Engineer: The target is a heavy-metal-associated domain-containing protein from Malacoplasma iowae, possibly just one domain of it: MTSISFYIKEMSCSNCSENLIKALNKNGFDDVEIDFADRVVTINFDETKFDIQNIKEVISKNGFTPKVVD

The starting binder is a nanobody, numbered sequentially along its chain: QVQLQESGGGLVQAGESLRLSCAASGGHEIHTYPGWFRQAPGKEREFVASIFFEKGMTYAMDFVKGRFTISRDNSKNTLYLQMNSLKPEDTAVYYCAAFIRSALIAQIPGLFYWGQGTQVTVSS

Folding the sequences together gives this model.
């Protein structure tokens, strides 16, 4: 298990966060945490099954622009 | 499940203060956190502030830092939002929320439990 964090400017919006979380869950990313104040989404995932590009593609396909934090 | 009821909204002049209250009743899930969101006309419902029970850590959006203070009365299971130095741009319906920060979520039907909202109107 590893984690990646993205800044996504819409993640202080309640509907936006729900839509993204549902999209991530449908694509096998079920360990997701949101910091609403900083608009940071953190995904914990099995790096033997997925990579960061898989996560970015899900986020982008759902209309958000992910920017890696750190 | 969790039921939330807001009170304390109203019409005030710019520069004045209001204190919002949120009474919680019903079940309490270990993974939900209390907080405030607001929805201005024509805008999305946006995060304002939350408080986490451990160590009393608070989180607030930059646009309210220094003006709004979130607090909790554990004995009454009541969440407060003290809003000082109010501006016309703070005009919104304010919603109390119980929400999930950590989405181990395939088993939970939604991220938020909402109150009915309380209107805050700030005139210039």
């Amino acid at each position: 298990m590893t984690s990646i964090s993205f800044y996504i400017k819409e993640m202080s919006c309640s509907n936006c966060s729900e839509n993204l979380i549902k999209a991530l869950n449908k694509n096998g990313f079920d360990d997701v945490e949101i910091d609403f104040a900083d608009r940071v989404v953190t995904i914990n995932f099995d790096e033997t099954k997925f990579d960061i590009q898989n996560i970015k593609e899900v986020i982008s396909k759902n209309g958000f622009t992910p920017k890696v934090v750190d | 499940q969790v039921q939330l009821q807001e009170s304390g909204g109203g019409l005030v002049q710019a520069g004045e203060s209001l204190r919002l209250s949120c009474a919680a009743s019903g079940g309490h899930e270990i993974h939900t956190y209390p907080g405030w969101f607001r929805q201005a006309p024509g805008k999305e419902r946006e995060f304002v502030a939350s408080i986490f029970f451990e160590k009393g850590m608070t989180y607030a959006m930059d646009f309210v830092k220094g003006r709004f203070t979130i607090s909790r009365d554990n004995s009454k299971n009541t969440l407060y939002l003290q809003m000082n130095s109010l501006k016309p741009e703070d005009t919104a319906v304010y919603y109390c929320a119980a929400f999930i920060r950590s989405a181990l979520i395939a088993q939970i039907p939604g991220l938020f439990y909402w109150g009915q909202g309380t209107q805050v109107t700030v005139s210039s």

Where does it sit?

Analyst: All structures and outcomes here are computed predictions, not measurements. The site spans the target's Ser12–Cys13 loop, the helix carrying Ser14, Glu18 and Ile21, and the strand and loops from Asp31 to Ala37. The binder's framework meets Ser12 through Ser14, Phe36 and Ala37, while its CDR3 loop covers the helix and strand. This design is our first reference.

Engineer: The first step is Ile105Lys/Leu111Tyr. Both CDR3 residues rest against target Ile21, and Leu111 also meets Glu18.

Analyst: Predicted affinity decreases sharply, and no reliable pose emerges. A charge and a bulky ring may suit the nonpolar Ile21 less than two aliphatic side chains do.

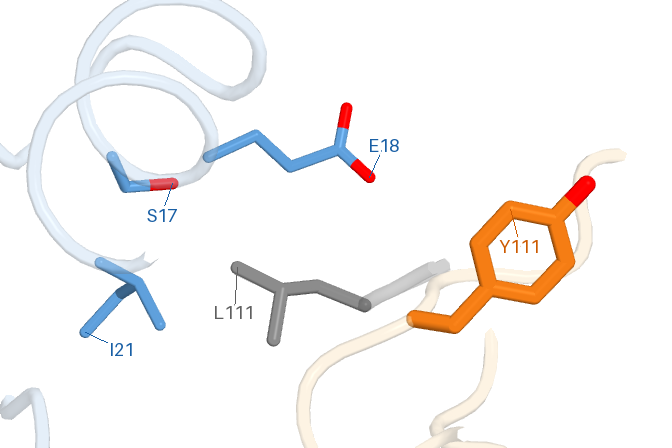
Leu111Tyr overlaid on the reference pose near target Ser17, Glu18 and Ile21, with the old side chain gray, the new orange and the target blue. Each close-up shows one of several predicted models, with close polar atoms joined by dashes; the text goes by what most predictions agree on, which may be fewer bonds.

Engineer: What about Phe99Leu/Gly110Glu? Phe99 lies against target Phe36, and Gly110 grazes Glu18.

Analyst: Predicted binding is much weaker, with no clear placement. Losing an aromatic pairing could hurt, as could putting one acid beside another.

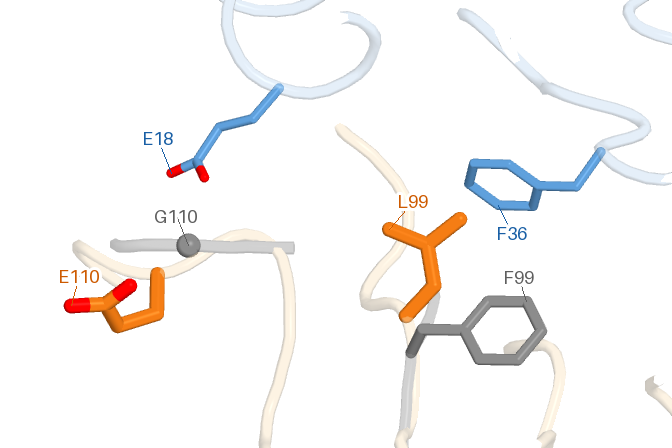
Phe99Leu/Gly110Glu with target Glu18 and Phe36.

Engineer: And Phe99Tyr/Ser102Pro/Leu111Ile? These residues meet target Phe36, the strand from Asp31 to Glu33 (lightly), and Glu18 and Ile21, respectively.

Analyst: There is a large decrease in predicted affinity, and the pose is uncertain. Two mutations are conservative, but proline restricts the backbone and might distort CDR3.

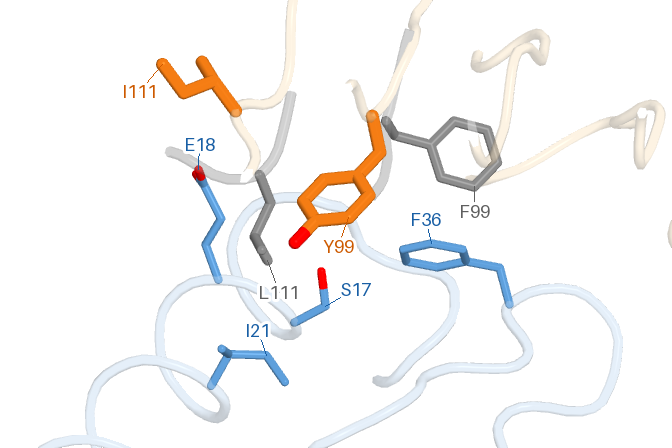
Phe99Tyr/Leu111Ile on the reference pose, with target Glu18, Ile21 and Phe36.

Engineer: Next is Ala103Arg/Leu111Lys. Ala103 touches target Val32 and pairs with its backbone, while Leu111 covers Glu18 and Ile21.

Analyst: The variant has far weaker predicted binding and no dependable pose. Although acids lie nearby, long charged side chains probably fit poorly against Val32 and Ile21.

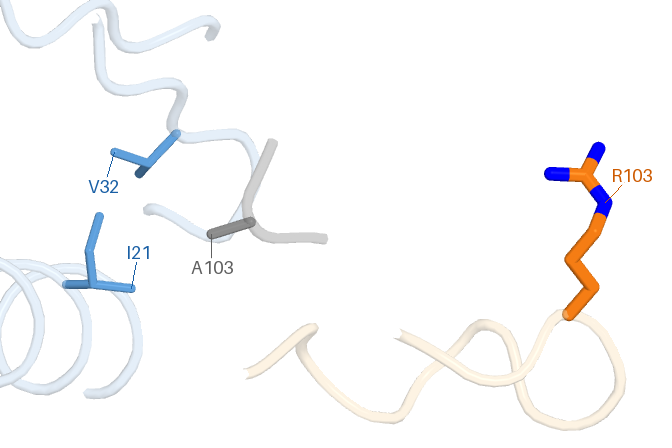
Ala103Arg on the reference pose, beside target Ile21 and Val32.

Engineer: Ala103Gln/Leu111Lys alters those same contacts. How does it fare?

Analyst: Predicted affinity again decreases steeply, leaving the complex unresolved. Arginine's charge cannot be the whole explanation, so length at 103 or the shared Lys111 may be responsible.

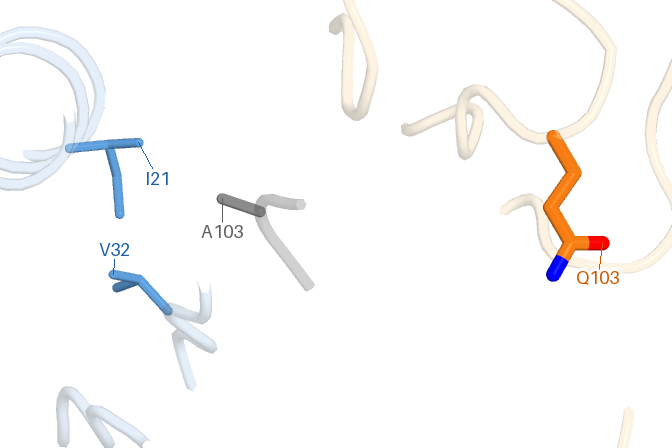
Ala103Gln on the reference pose, beside target Ile21 and Val32.

Engineer: Consider Arg101Lys/Phe112Ser. Arg101 skims the target from Val32 to Ile34, and Phe112 nestles among Ser14, Glu18 and Phe36.

Analyst: Predicted binding is far weaker, without a settled pose. Lysine keeps the charge, so the likelier cause is losing a ring that bridges the target's helix and Phe36.

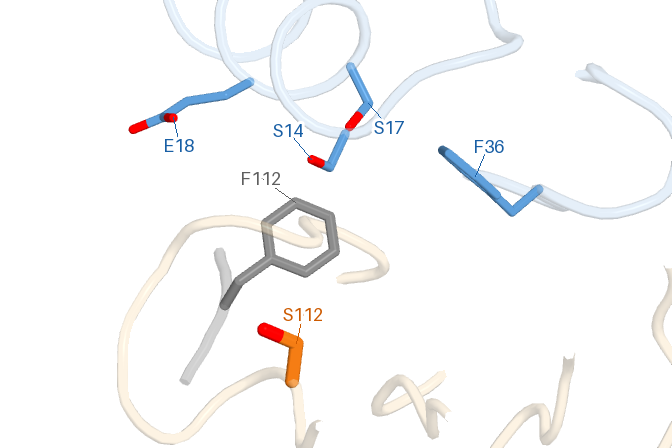
Phe112Ser with target Ser14, Glu18 and Phe36.

Engineer: What about Arg101Tyr/Ala103Ser/Gly110Ser? Arg101 and Gly110 only brush the target's strand and Glu18, respectively, and Ala103 pairs with Val32.

Analyst: Predicted affinity increases, and this becomes the reference. Tyr101 forms a backbone hydrogen bond with target Ile34. Ser103 keeps the backbone pairing and adds hydrogen bonds to the backbones of target Asp30 and Val32, while Ser110 bonds to Glu18. Binder Phe37 loses its contact with target Phe36. Small hydroxyl side chains plausibly add bonds without crowding, but the three mutations share the credit.

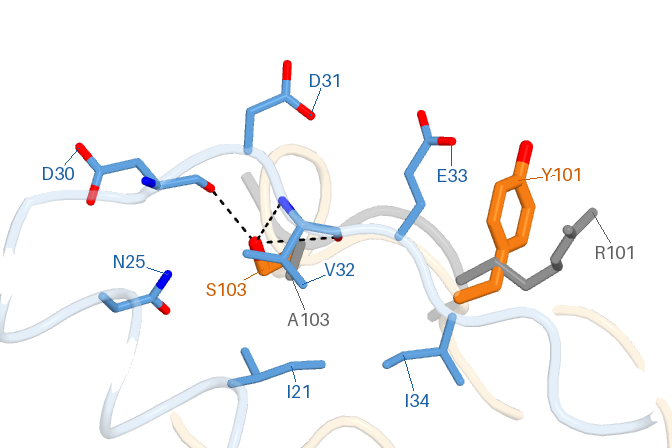
Arg101Tyr/Ala103Ser with target Asp30, Val32 and Ile34.

Engineer: From there comes Ser103Arg/Ser110Pro/Leu111Asp. Ser103 bonds to target Asp30 and Val32, the other two bond to Glu18, and Leu111 also covers Ile21.

Analyst: A large decrease in predicted affinity follows, with no trustworthy pose. Both new hydroxyls are gone, and Asp111 may repel target Glu18.

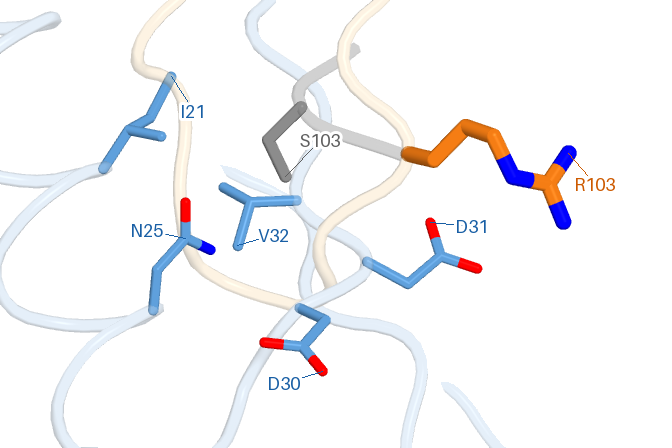
Ser103Arg on the reference pose, near target Asp30, Asp31 and Val32.

Engineer: And Ser102Asp/Pro109Arg/Phe112Ser? Ser102 grazes target Val32 and Glu33, Pro109 grazes Glu18 and Lys22, and Phe112 spans Ser14, Glu18 and Phe36.

Analyst: Predicted binding is much weaker, and the binder's position is unclear. The missing ring is again a suspect, as is an acid beside target Glu33.

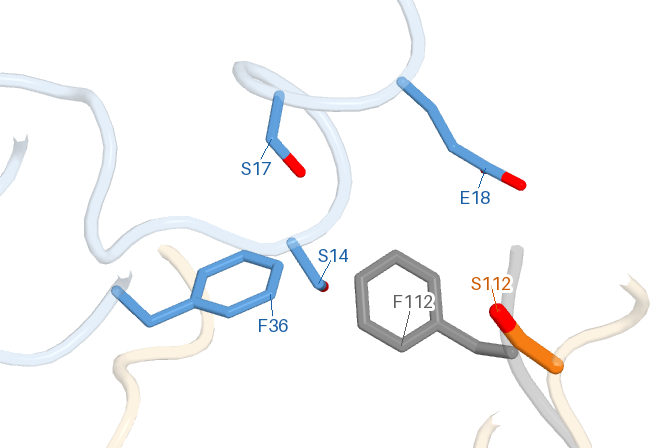
Phe112Ser on the reference pose, with target Ser14, Glu18 and Phe36.

Engineer: Take Tyr101His/Phe112Leu. Tyr101 pairs with target Ile34, and Phe112 sits between the helix and Phe36.

Analyst: Predicted affinity decreases greatly, and no convincing pose remains. Histidine could still make a backbone bond, which suggests that leucine's nonpolar character may not substitute for a flat ring.

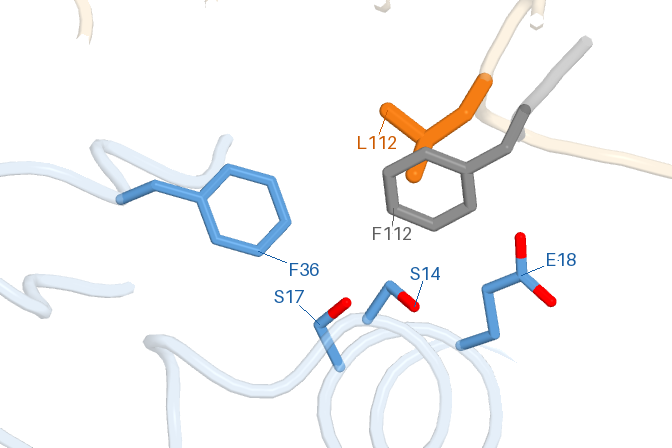
Phe112Leu with target Ser14, Glu18 and Phe36.

Engineer: What does Ser102Asn/Phe112Trp do? It changes the light touch on target Val32 and Glu33, and that same ring.

Analyst: It makes predicted binding far weaker, with the placement in doubt. Tryptophan may be too large for the space, though Asn102 could contribute.

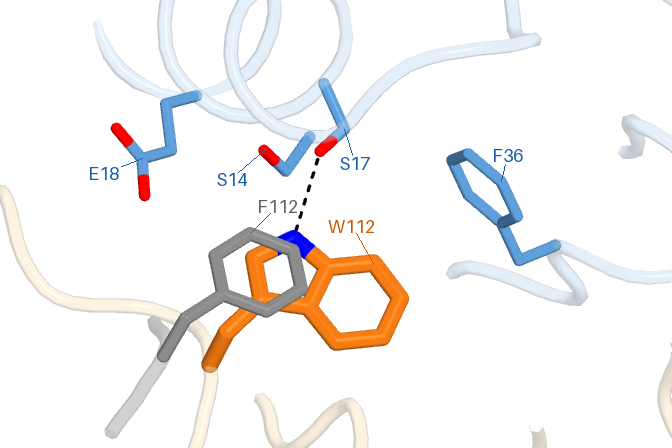
Phe112Trp with target Ser14, Glu18 and Phe36.

Engineer: Next is Ser102Val/Ser110Tyr. Ser102 skims the target's strand, and Ser110 bonds to Glu18.

Analyst: Predicted affinity decreases heavily, and no firm pose appears. Tyrosine has a hydroxyl too, but probably holds it too far out to reproduce serine's bond.

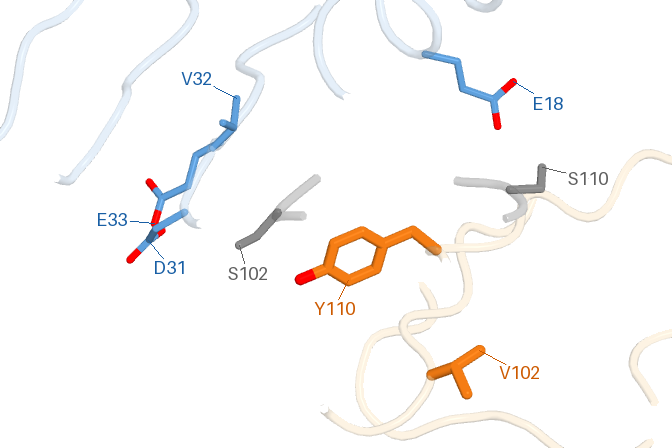
Ser102Val/Ser110Tyr on the reference pose, with target Glu18, Val32 and Glu33.

Engineer: And Ser102Val/Ser110Val/Phe112Leu, at those two positions and the ring against target Ser14, Glu18 and Phe36?

Analyst: Much weaker binding is predicted, with no reliable arrangement. Valine's side chain cannot hydrogen-bond to Glu18, and the ring is lost too, so either could matter.

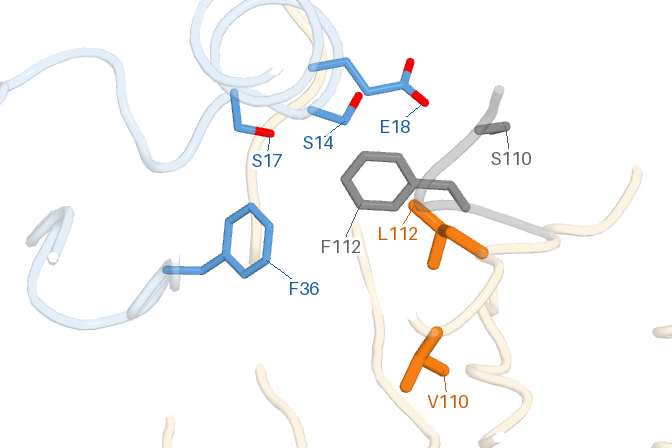
Ser110Val/Phe112Leu on the reference pose, with target Ser14, Glu18 and Phe36.

Engineer: What about Tyr59Leu/Ser102Val/Phe112Tyr? Tyr59, in CDR2, brushes target Ala37, Ser102 brushes the strand, and Phe112 meets the helix and Phe36.

Analyst: Predicted affinity decreases sharply, and the pose is unresolved. Even an added hydroxyl may crowd position 112, but Val102 recurs in these losses and clouds that reading.

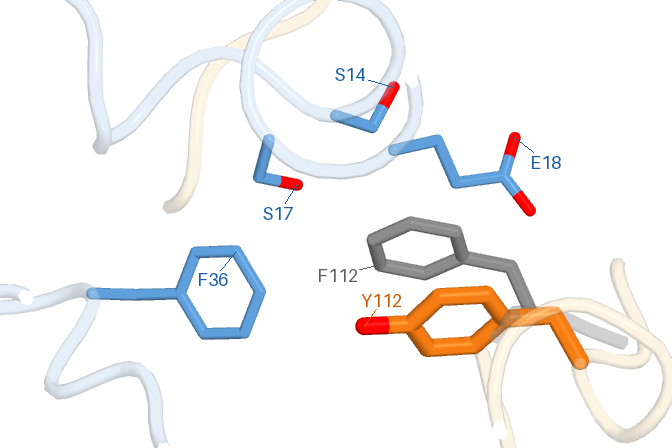
Phe112Tyr on the reference pose, with target Ser14, Glu18 and Phe36.

Engineer: Now Tyr101Phe/Ser110Ile. The old residues hydrogen-bond to target Ile34 and Glu18, respectively.

Analyst: Predicted binding is far weaker, without a credible pose. Tyr101 bonds through its backbone, so a branched, nonpolar side chain beside target Glu18 seems the likelier problem.

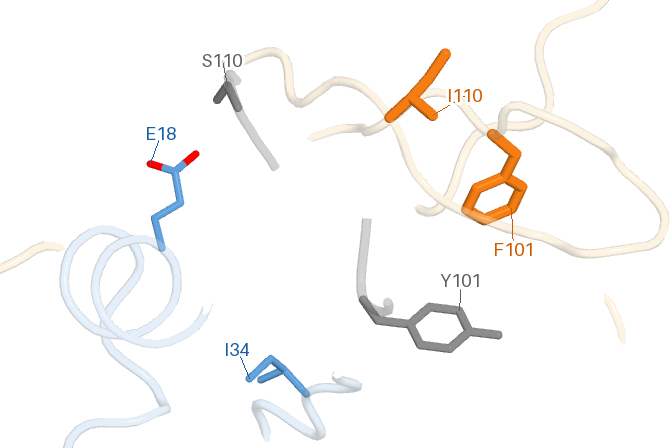
Tyr101Phe/Ser110Ile on the reference pose, with target Glu18 and Ile34.

Engineer: And Leu104Met/Phe112Leu? Leu104 leans on target Asp31, and Phe112 on Ser14, Glu18 and Phe36.

Analyst: The decrease in predicted affinity is large, and the placement uncertain. Leu112 has now accompanied three different sets of mutations with the same result, which points toward the lost ring.

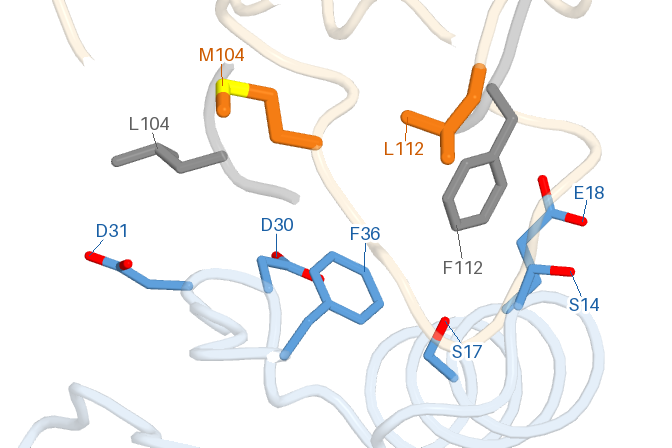
Leu104Met/Phe112Leu on the reference pose, with target Glu18, Asp31 and Phe36.

Engineer: What about Tyr101Val/Pro109His? Tyr101 pairs with target Ile34, and Pro109 grazes Glu18 and Lys22.

Analyst: Predicted binding is stronger, making this the reference. Val101 keeps the backbone bond and now touches target Phe36, and Ser103 gains contact with Val32. His109 has no lasting contact. Valine favors strand conformations and may suit this pairing, though an indirect effect of replacing proline is also possible.

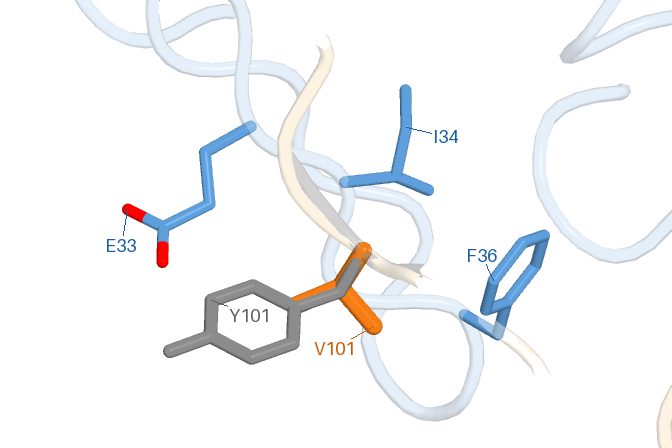
Tyr101Val with target Glu33, Ile34 and Phe36.

Engineer: Next is Val101Ile/Leu104Tyr/Phe112Thr. Val101 meets target Ile34 and Phe36, Leu104 meets Asp31, and Phe112 meets Ser14, Glu18 and Phe36.

Analyst: Predicted affinity decreases steeply, with no clear pose. Isoleucine is a modest change, whereas threonine probably leaves much of the ring's space empty.

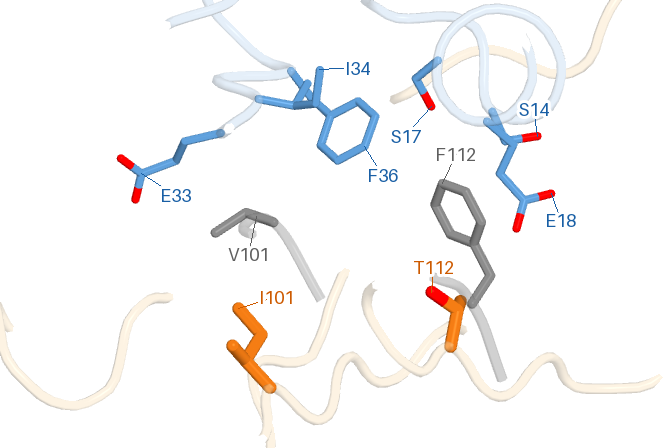
Val101Ile/Phe112Thr on the reference pose, with target Glu18, Ile34 and Phe36.

Engineer: And Ser102Asp/Ser103Asp/Phe112Ile? Ser102 skims target Val32 and Glu33, Ser103 bonds to Asp30 and Val32, and Phe112 bridges the helix and Phe36.

Analyst: Predicted binding is much weaker, and no dependable pose forms. Two acids facing an acidic strand likely repel it, and the ring is absent again.

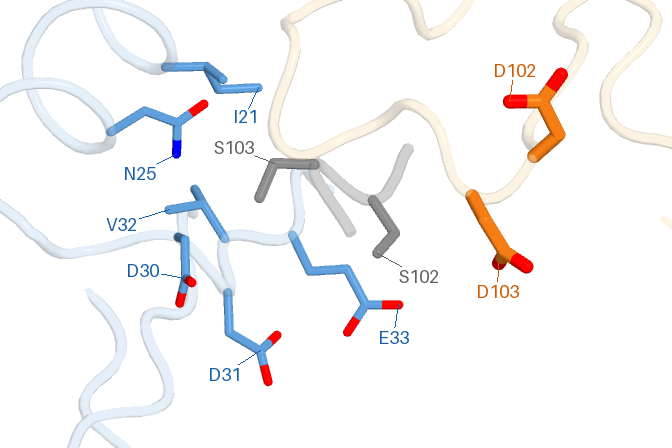
Ser102Asp/Ser103Asp on the reference pose, with target Asp30, Asp31 and Glu33.

Engineer: Which design is best overall?

Analyst: The one carrying Arg101Val/Ala103Ser/Pro109His/Gly110Ser. Its predicted binding is stronger than the start's, with moderate confidence in the interface: QVQLQESGGGLVQAGESLRLSCAASGGHEIHTYPGWFRQAPGKEREFVASIFFEKGMTYAMDFVKGRFTISRDNSKNTLYLQMNSLKPEDTAVYYCAAFIVSSLIAQIHSLFYWGQGTQVTVSS

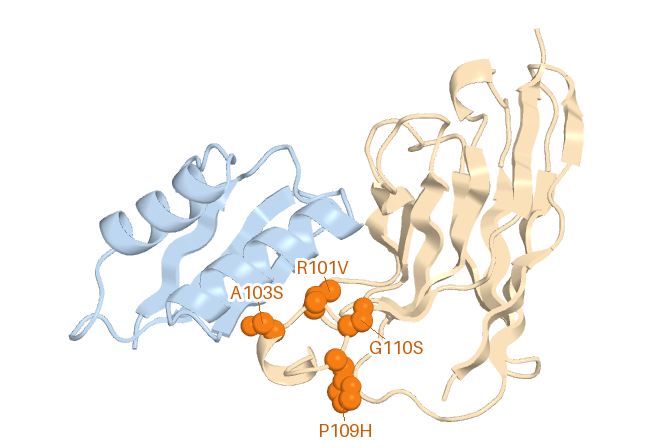
The final complex, with the target pale blue, the binder pale orange and the changed side chains as orange spheres.

Engineer: What does this target want from a binder?

Analyst: The predictions favor backbone pairing with its strand, through binder Val101 to target Ile34 and binder Ser103 to target Val32. They favor small hydroxyl side chains at 103 and 110, reaching the target's backbone and Glu18. Binder Phe99, Val101 and Phe112 gather around target Phe36, while Leu111 covers Ile21. In the framework, Glu44 through Phe47 hold the target from Ser12 to Asn15, although no step varies them.

They disfavor replacing Phe112 or Leu111, long or charged side chains at 103, bulky or nonpolar ones at 110, and acids facing the target's acids. Every step combines mutations, so these are inferences from recurring patterns, with no single mutation isolated.